# A nanobody against the small subunit of exodeoxyribonuclease VII

The surface this nanobody covers on the small subunit of exodeoxyribonuclease VII from Synechococcales is mostly helical, a leucine-rich patch with glutamines and charged side chains around it.

Target: MKQPKDLQTQIQTWREDAAGLSYEEALQALDLLLAELQSDTVPLAQLQQRVLHGEVYLDHCESLLKSVERAVDTLDPDSLEPTTDA

Starting nanobody: QVQLQESGGGLVQPGGSLRLSCAASGFTISSKLMYWVRQAPEKGLEWVSTIIGKNGTTYYKESVKGRFTVSRDNAKNTLYLQMNSLKPEDAAQYYCATISISRGGGYDEYRGQGTQVTVSS

Numbering runs sequentially along each chain, with no antibody scheme applied. All structures and binding effects here come from computation, not measurement.

In the starting model, the binder's Leu33, in CDR1, sits among target Leu30, Leu34, Gly54 and Leu58, while its neighbour Lys32 pairs with target Glu55. CDR2 lies along target Leu30 to Gln38, and CDR3 reaches from target Val51 and Leu52 across to Leu7, Ile11 and Arg15. The framework also contributes, notably through Leu45 and Trp47. Each mutant is made from the working design, the best so far, and compared with it.

Mutant 1. G105R with G106L is predicted to weaken binding greatly. Both CDR3 glycines only skim the target near Gln8, and the mutant cannot be placed reliably. The loop may need a glycine's flexibility or small size, but the swaps cannot be judged separately, and neither is kept.

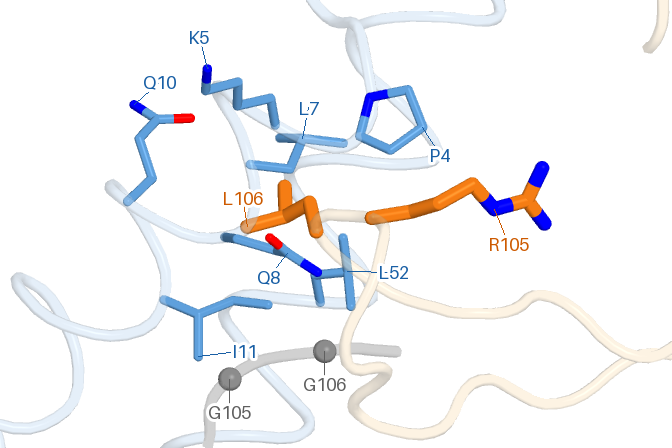
G105R and G106L overlaid on the earlier pose near target Leu7, Gln8 and Ile11, with old residues gray, new side chains orange and target residues blue. Here and below, any dashes link polar atoms that lie close in one sampled model; the text goes by what most predictions agree on, which may be fewer bonds.

Mutant 2. The K54V, G106E form is predicted to perform better than the working design. In CDR2, Lys54 gives up a salt bridge to target Glu62, and the valine rests against target Leu58. Position 106 grazes target Gln8 before and after. The new nonpolar contact is a plausible cause, though it is not isolated. Both swaps are carried forward.

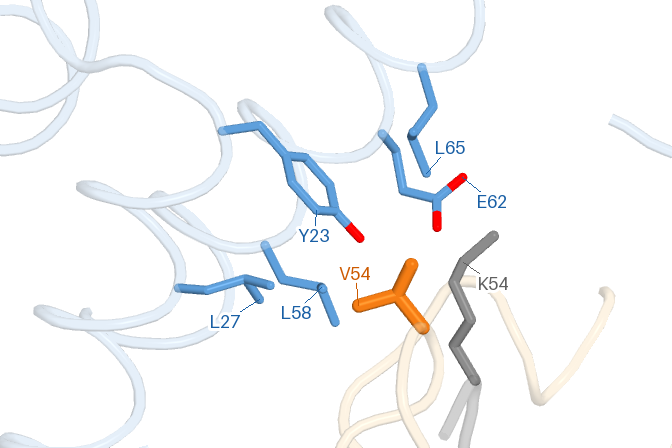
K54V beside target Tyr23, Leu58 and Glu62.

Mutant 3. Carrying K32Y, L33M and N55Y, the binder is severely impaired in predicted binding. No dependable pose emerges. Tyrosine cannot reproduce Lys32's salt bridge to target Glu55, and methionine may fit the target's leucines less well than Leu33, but any of the swaps could be responsible. All are dropped.

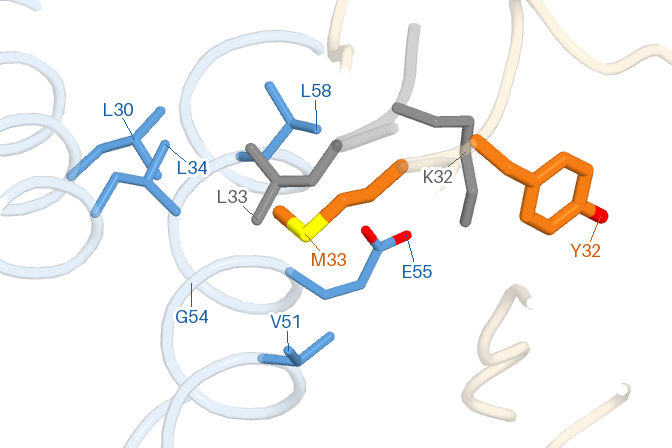
K32Y and L33M among target Leu30, Leu34, Glu55 and Leu58.

Mutant 4. Following S31N, Y35L and Y107Q, the binder is expected to bind far less tightly, and the set is discarded. Ser31 is peripheral, whereas Tyr35 covers target Val51 and Tyr107 meets target Gln3, Leu7, Ile11 and Leu52. Losing those rings may strip away nonpolar packing, although the mutant's placement is too uncertain to tell.

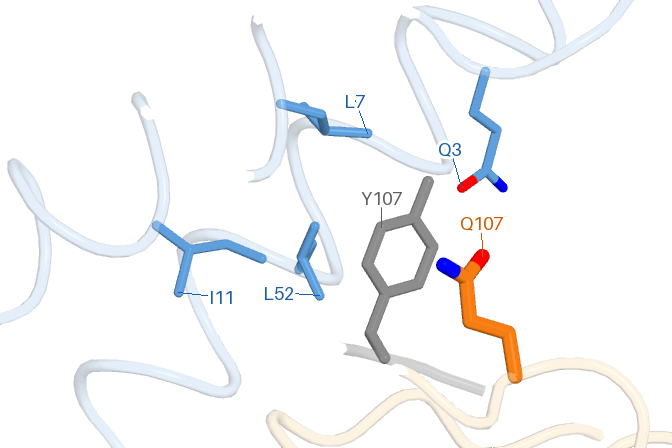
Y107Q overlaid on the earlier pose, with target Gln3, Leu7, Ile11 and Leu52.

Mutant 5. With L33I, V54L and I99R, the modelled binder appears to bind far less tightly, so none is retained. Its position on the target is unresolved. Ile99 lies against target Val51 and Leu52, where a long, charged arginine would probably be unwelcome, and reshaping binder position 33 may add to the cost.

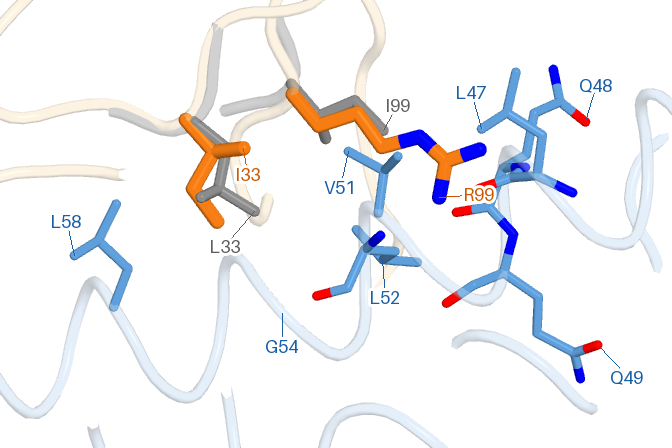
L33I and I99R overlaid on the earlier pose, with target Val51, Leu52, Gly54 and Leu58.

Mutant 6. R103S leaves predicted binding essentially unchanged. This CDR3 residue hydrogen-bonds to target Arg15 through its backbone, which serine also does, so the side chain seems to matter little. The working design keeps Arg103.

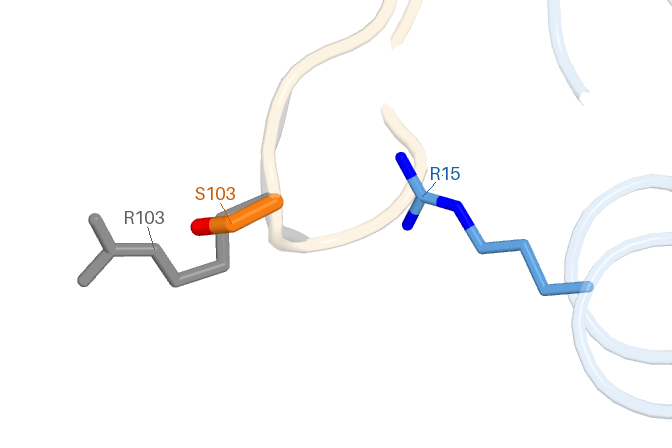
R103S beside target Arg15.

Mutant 7. The I99V form is computed to outperform the working design, and replaces it. Valine preserves the contacts with target Val51 and Leu52 and adds one with Glu55. Still branched and nonpolar but one carbon smaller, it may let CDR3 settle closer to the helix.

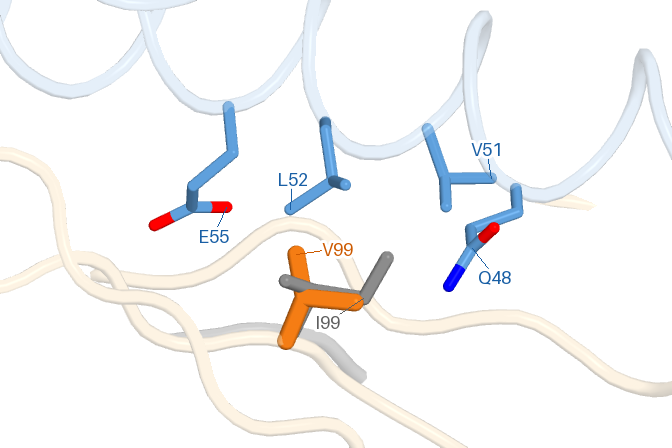
I99V with target Val51, Leu52 and Glu55.

Mutant 8. Carrying L33I and R103S, the binder is greatly impaired in predicted binding and is set aside. Both positions keep their backbone hydrogen bonds, but residue 33 exchanges target Val51 for Leu58. Elsewhere, Val54 leaves target Tyr23, and hydrogen bonds to target Gln38 and Gln48 disappear. Since R103S was neutral earlier, isoleucine is the likelier cause, perhaps because branching near the backbone shifts the whole binder.

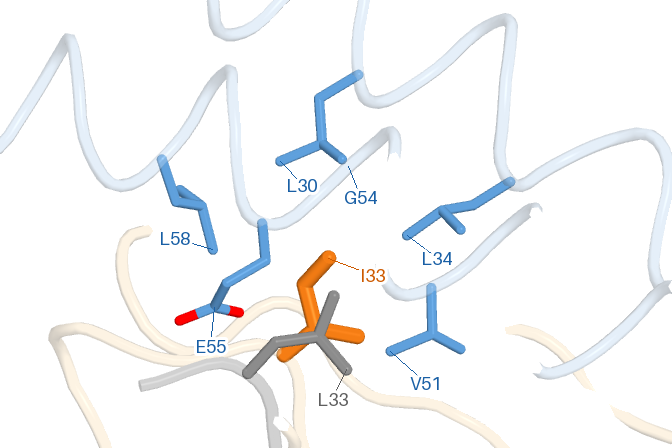
L33I among target Leu34, Val51, Gly54 and Leu58.

Mutant 9. Following N55R, the binder is expected to hold the target far less tightly, and Asn55 stays. Arginine leans on target Leu27, which asparagine hardly reaches, but Val54 loses target Tyr23 and Leu58, and Tyr59 loses target Gln38. The larger residue seems to displace the rest of CDR2.

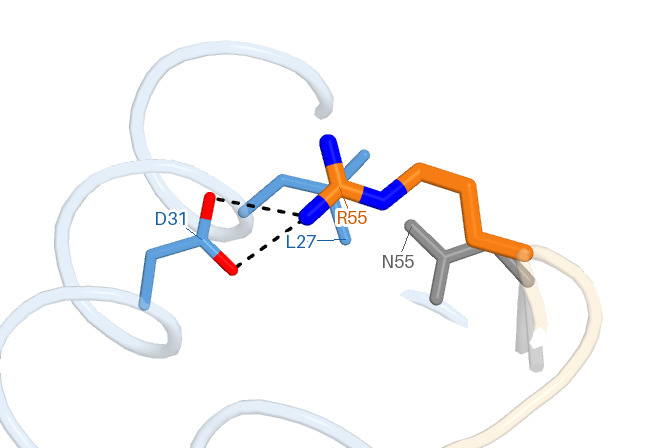
N55R near target Leu27 and Asp31.

Mutant 10. With S102T, the modelled binder appears to bind about as tightly as before. The backbone hydrogen bond to target Arg15 survives, and a new contact between binder Tyr107 and target Gln8 brings no evident benefit. Ser102 remains.

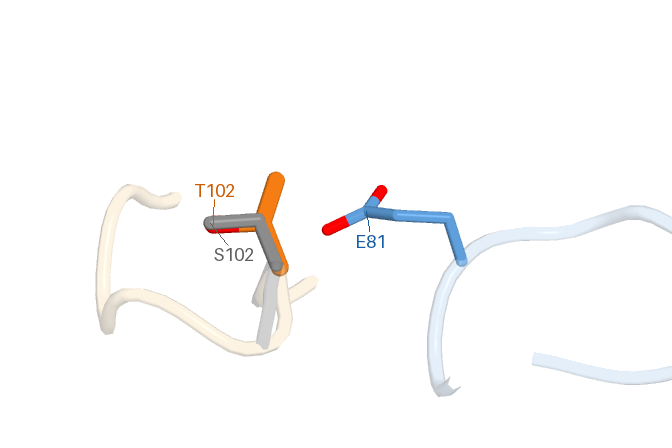
S102T with target Glu81.

Mutant 11. L33Y with G105S sharply weakens predicted binding, and neither is adopted. Ser105 gains contact with target Gln8 and Ile11 and a hydrogen bond to Arg15. However, Tyr33 lacks leucine's backbone hydrogen bond to target Glu55, and Tyr59 parts from target Gln38. The ring may be too bulky for its site, though losing Gly105 could also matter.

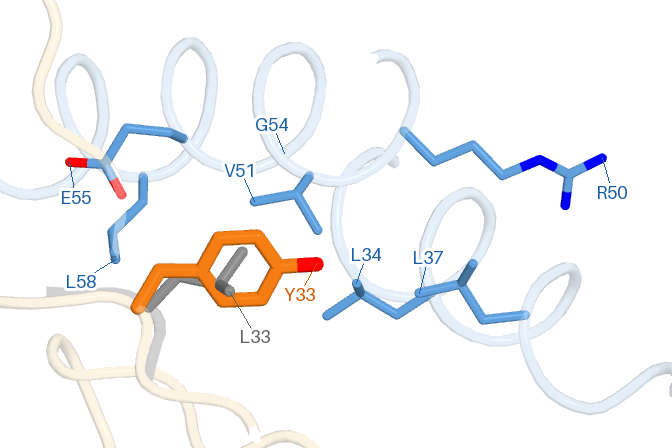
L33Y among target Leu34, Val51, Gly54 and Glu55.

Mutant 12. The S31Y, I52F, Y107V form is predicted to perform far worse than the working design, which stands. Tyr31 reaches target Leu65, and Phe52 extends from target Leu30 to Leu34 and Leu58. Yet Val107 loses target Leu7 and Ile11, Val54 loses target Tyr23 and Leu58, and Tyr60 loses its backbone bond to target Gln38. The losses apparently outweigh the gains, with no single swap identifiable as the cause.

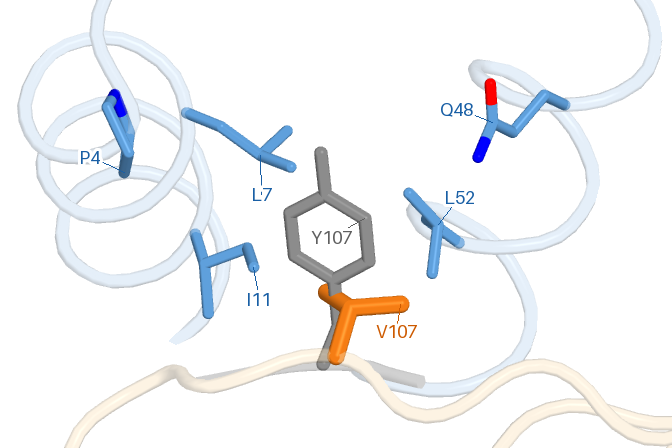
Y107V with target Leu7, Ile11 and Leu52.

Mutant 13. Carrying S31K, the binder is about unchanged in predicted binding. Like serine, lysine only brushes target Glu55, Leu58 and Glu62, forming no salt bridge despite the nearby acids. Ser31 is retained.

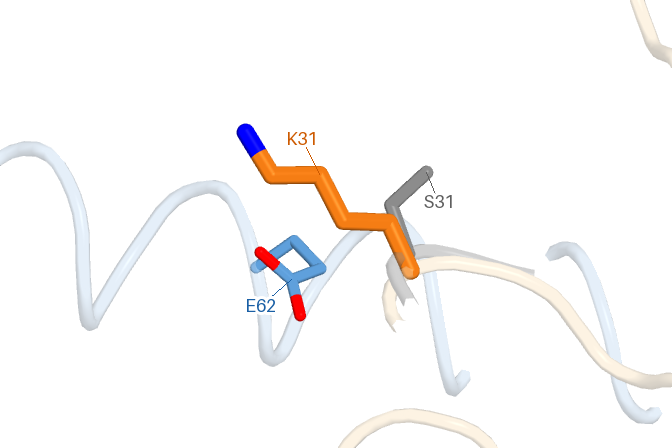
S31K near target Glu62.

Mutant 14. Following S30R, V54L and I101T, the binder is expected to bind more tightly. Arg30, like the serine, scarcely meets target Glu62. Leu54 keeps target Tyr23 and Leu58 and adds Leu65. Thr101 stays on target Ile11, trading contacts with Leu52 and Glu55 for a hydrogen bond to Arg15, while binder Lys32 and Leu33 gain packing. Both the longer nonpolar reach and the new polar bond could contribute. All three swaps enter the working design.

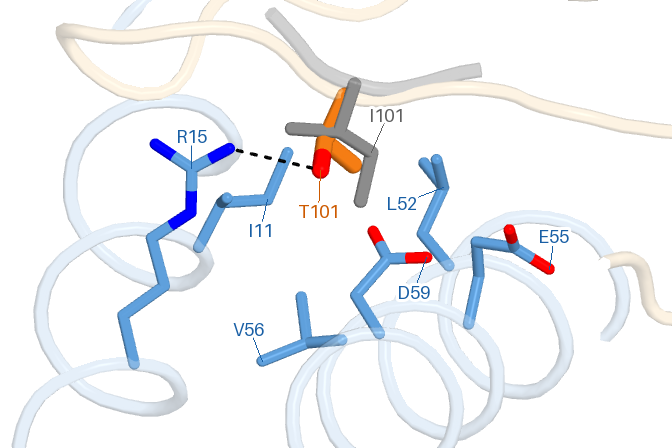
I101T with target Ile11, Arg15, Leu52 and Glu55.

Mutant 15. With L33N, the modelled binder appears to bind far less tightly, and Leu33 is kept. Leucine lies among target Leu30, Leu34, Gly54, Glu55 and Leu58, whereas the mutant has no trustworthy pose. Asparagine is similar in size but polar, which suggests that this site needs a hydrophobic side chain.

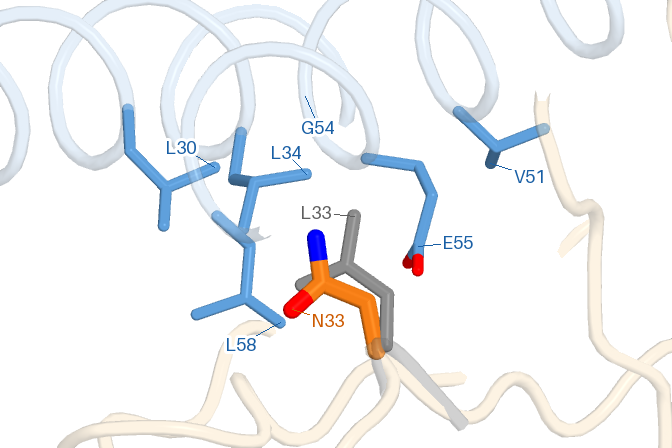
L33N overlaid on the earlier pose, among target Leu30, Leu34 and Leu58.

Mutant 16. N55Y with E106Y is predicted to weaken binding greatly, and both are dropped. Asn55 only grazes target Leu27, as Glu106 does target Gln3 and Gln8. The mutant cannot be positioned with confidence, so contacts do not explain the result, although crowding at position 55 would fit mutant 9.

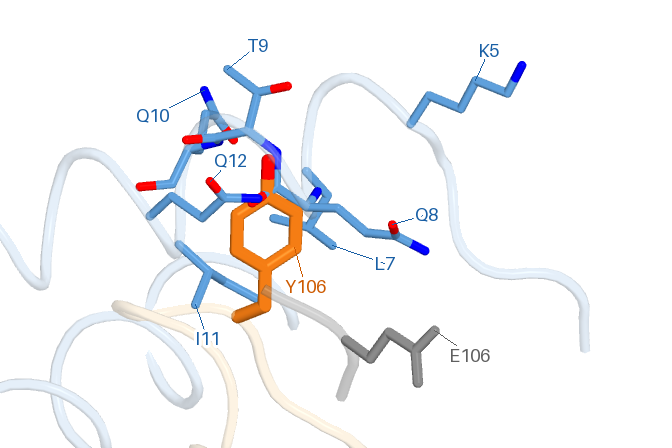
E106Y overlaid on the earlier pose, near target Leu7, Gln8 and Ile11.

The best design overall is mutant 14, which carries S30R, K54L, I99V, I101T and G106E relative to the start and is predicted to bind far better, with a confidently modelled interface.

Final nanobody: QVQLQESGGGLVQPGGSLRLSCAASGFTIRSKLMYWVRQAPEKGLEWVSTIIGLNGTTYYKESVKGRFTVSRDNAKNTLYLQMNSLKPEDAAQYYCATVSTSRGGEYDEYRGQGTQVTVSS

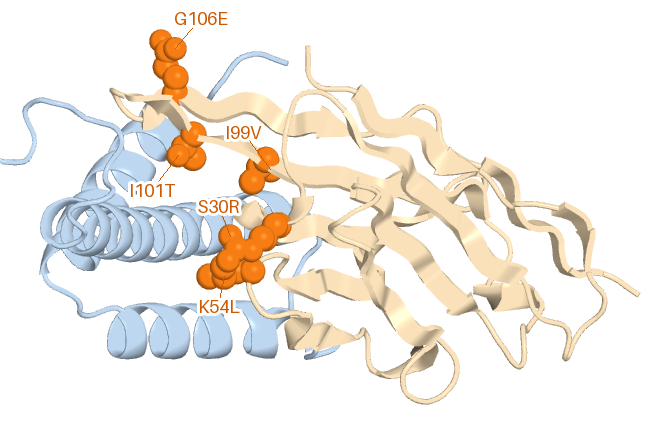
The final complex, with the target pale blue, the binder pale orange and the side chains that differ from the start as orange spheres.

The predictions favor a binder that covers this target's nonpolar patch with closely fitted aliphatic side chains. Leucine is preferred at binder position 33, where every mutant with a replacement fares far worse, though only asparagine is tested alone. Valine is preferred to isoleucine at 99. Leucine at 54 and threonine at 101 belong to the best combination, without separate evidence for either.

Around this core, the best model keeps binder Tyr35, Leu45, Trp47, Ile52, Tyr59 and Tyr107 against the helices. Polar groups complete the fit: binder Lys32 pairs with target Glu55, Tyr59 with target Asp31, Glu109 with target Gln48, and Thr101 and the Ser102 backbone with target Arg15. Binder positions 31, 102 and 103 tolerate the single swaps tried but gain nothing from them. The predictions argue against bulk at 55 and, less directly, against charge at 99 or replacing Gly105 or Tyr107. They also caution against buying a new local contact at the expense of established contacts elsewhere.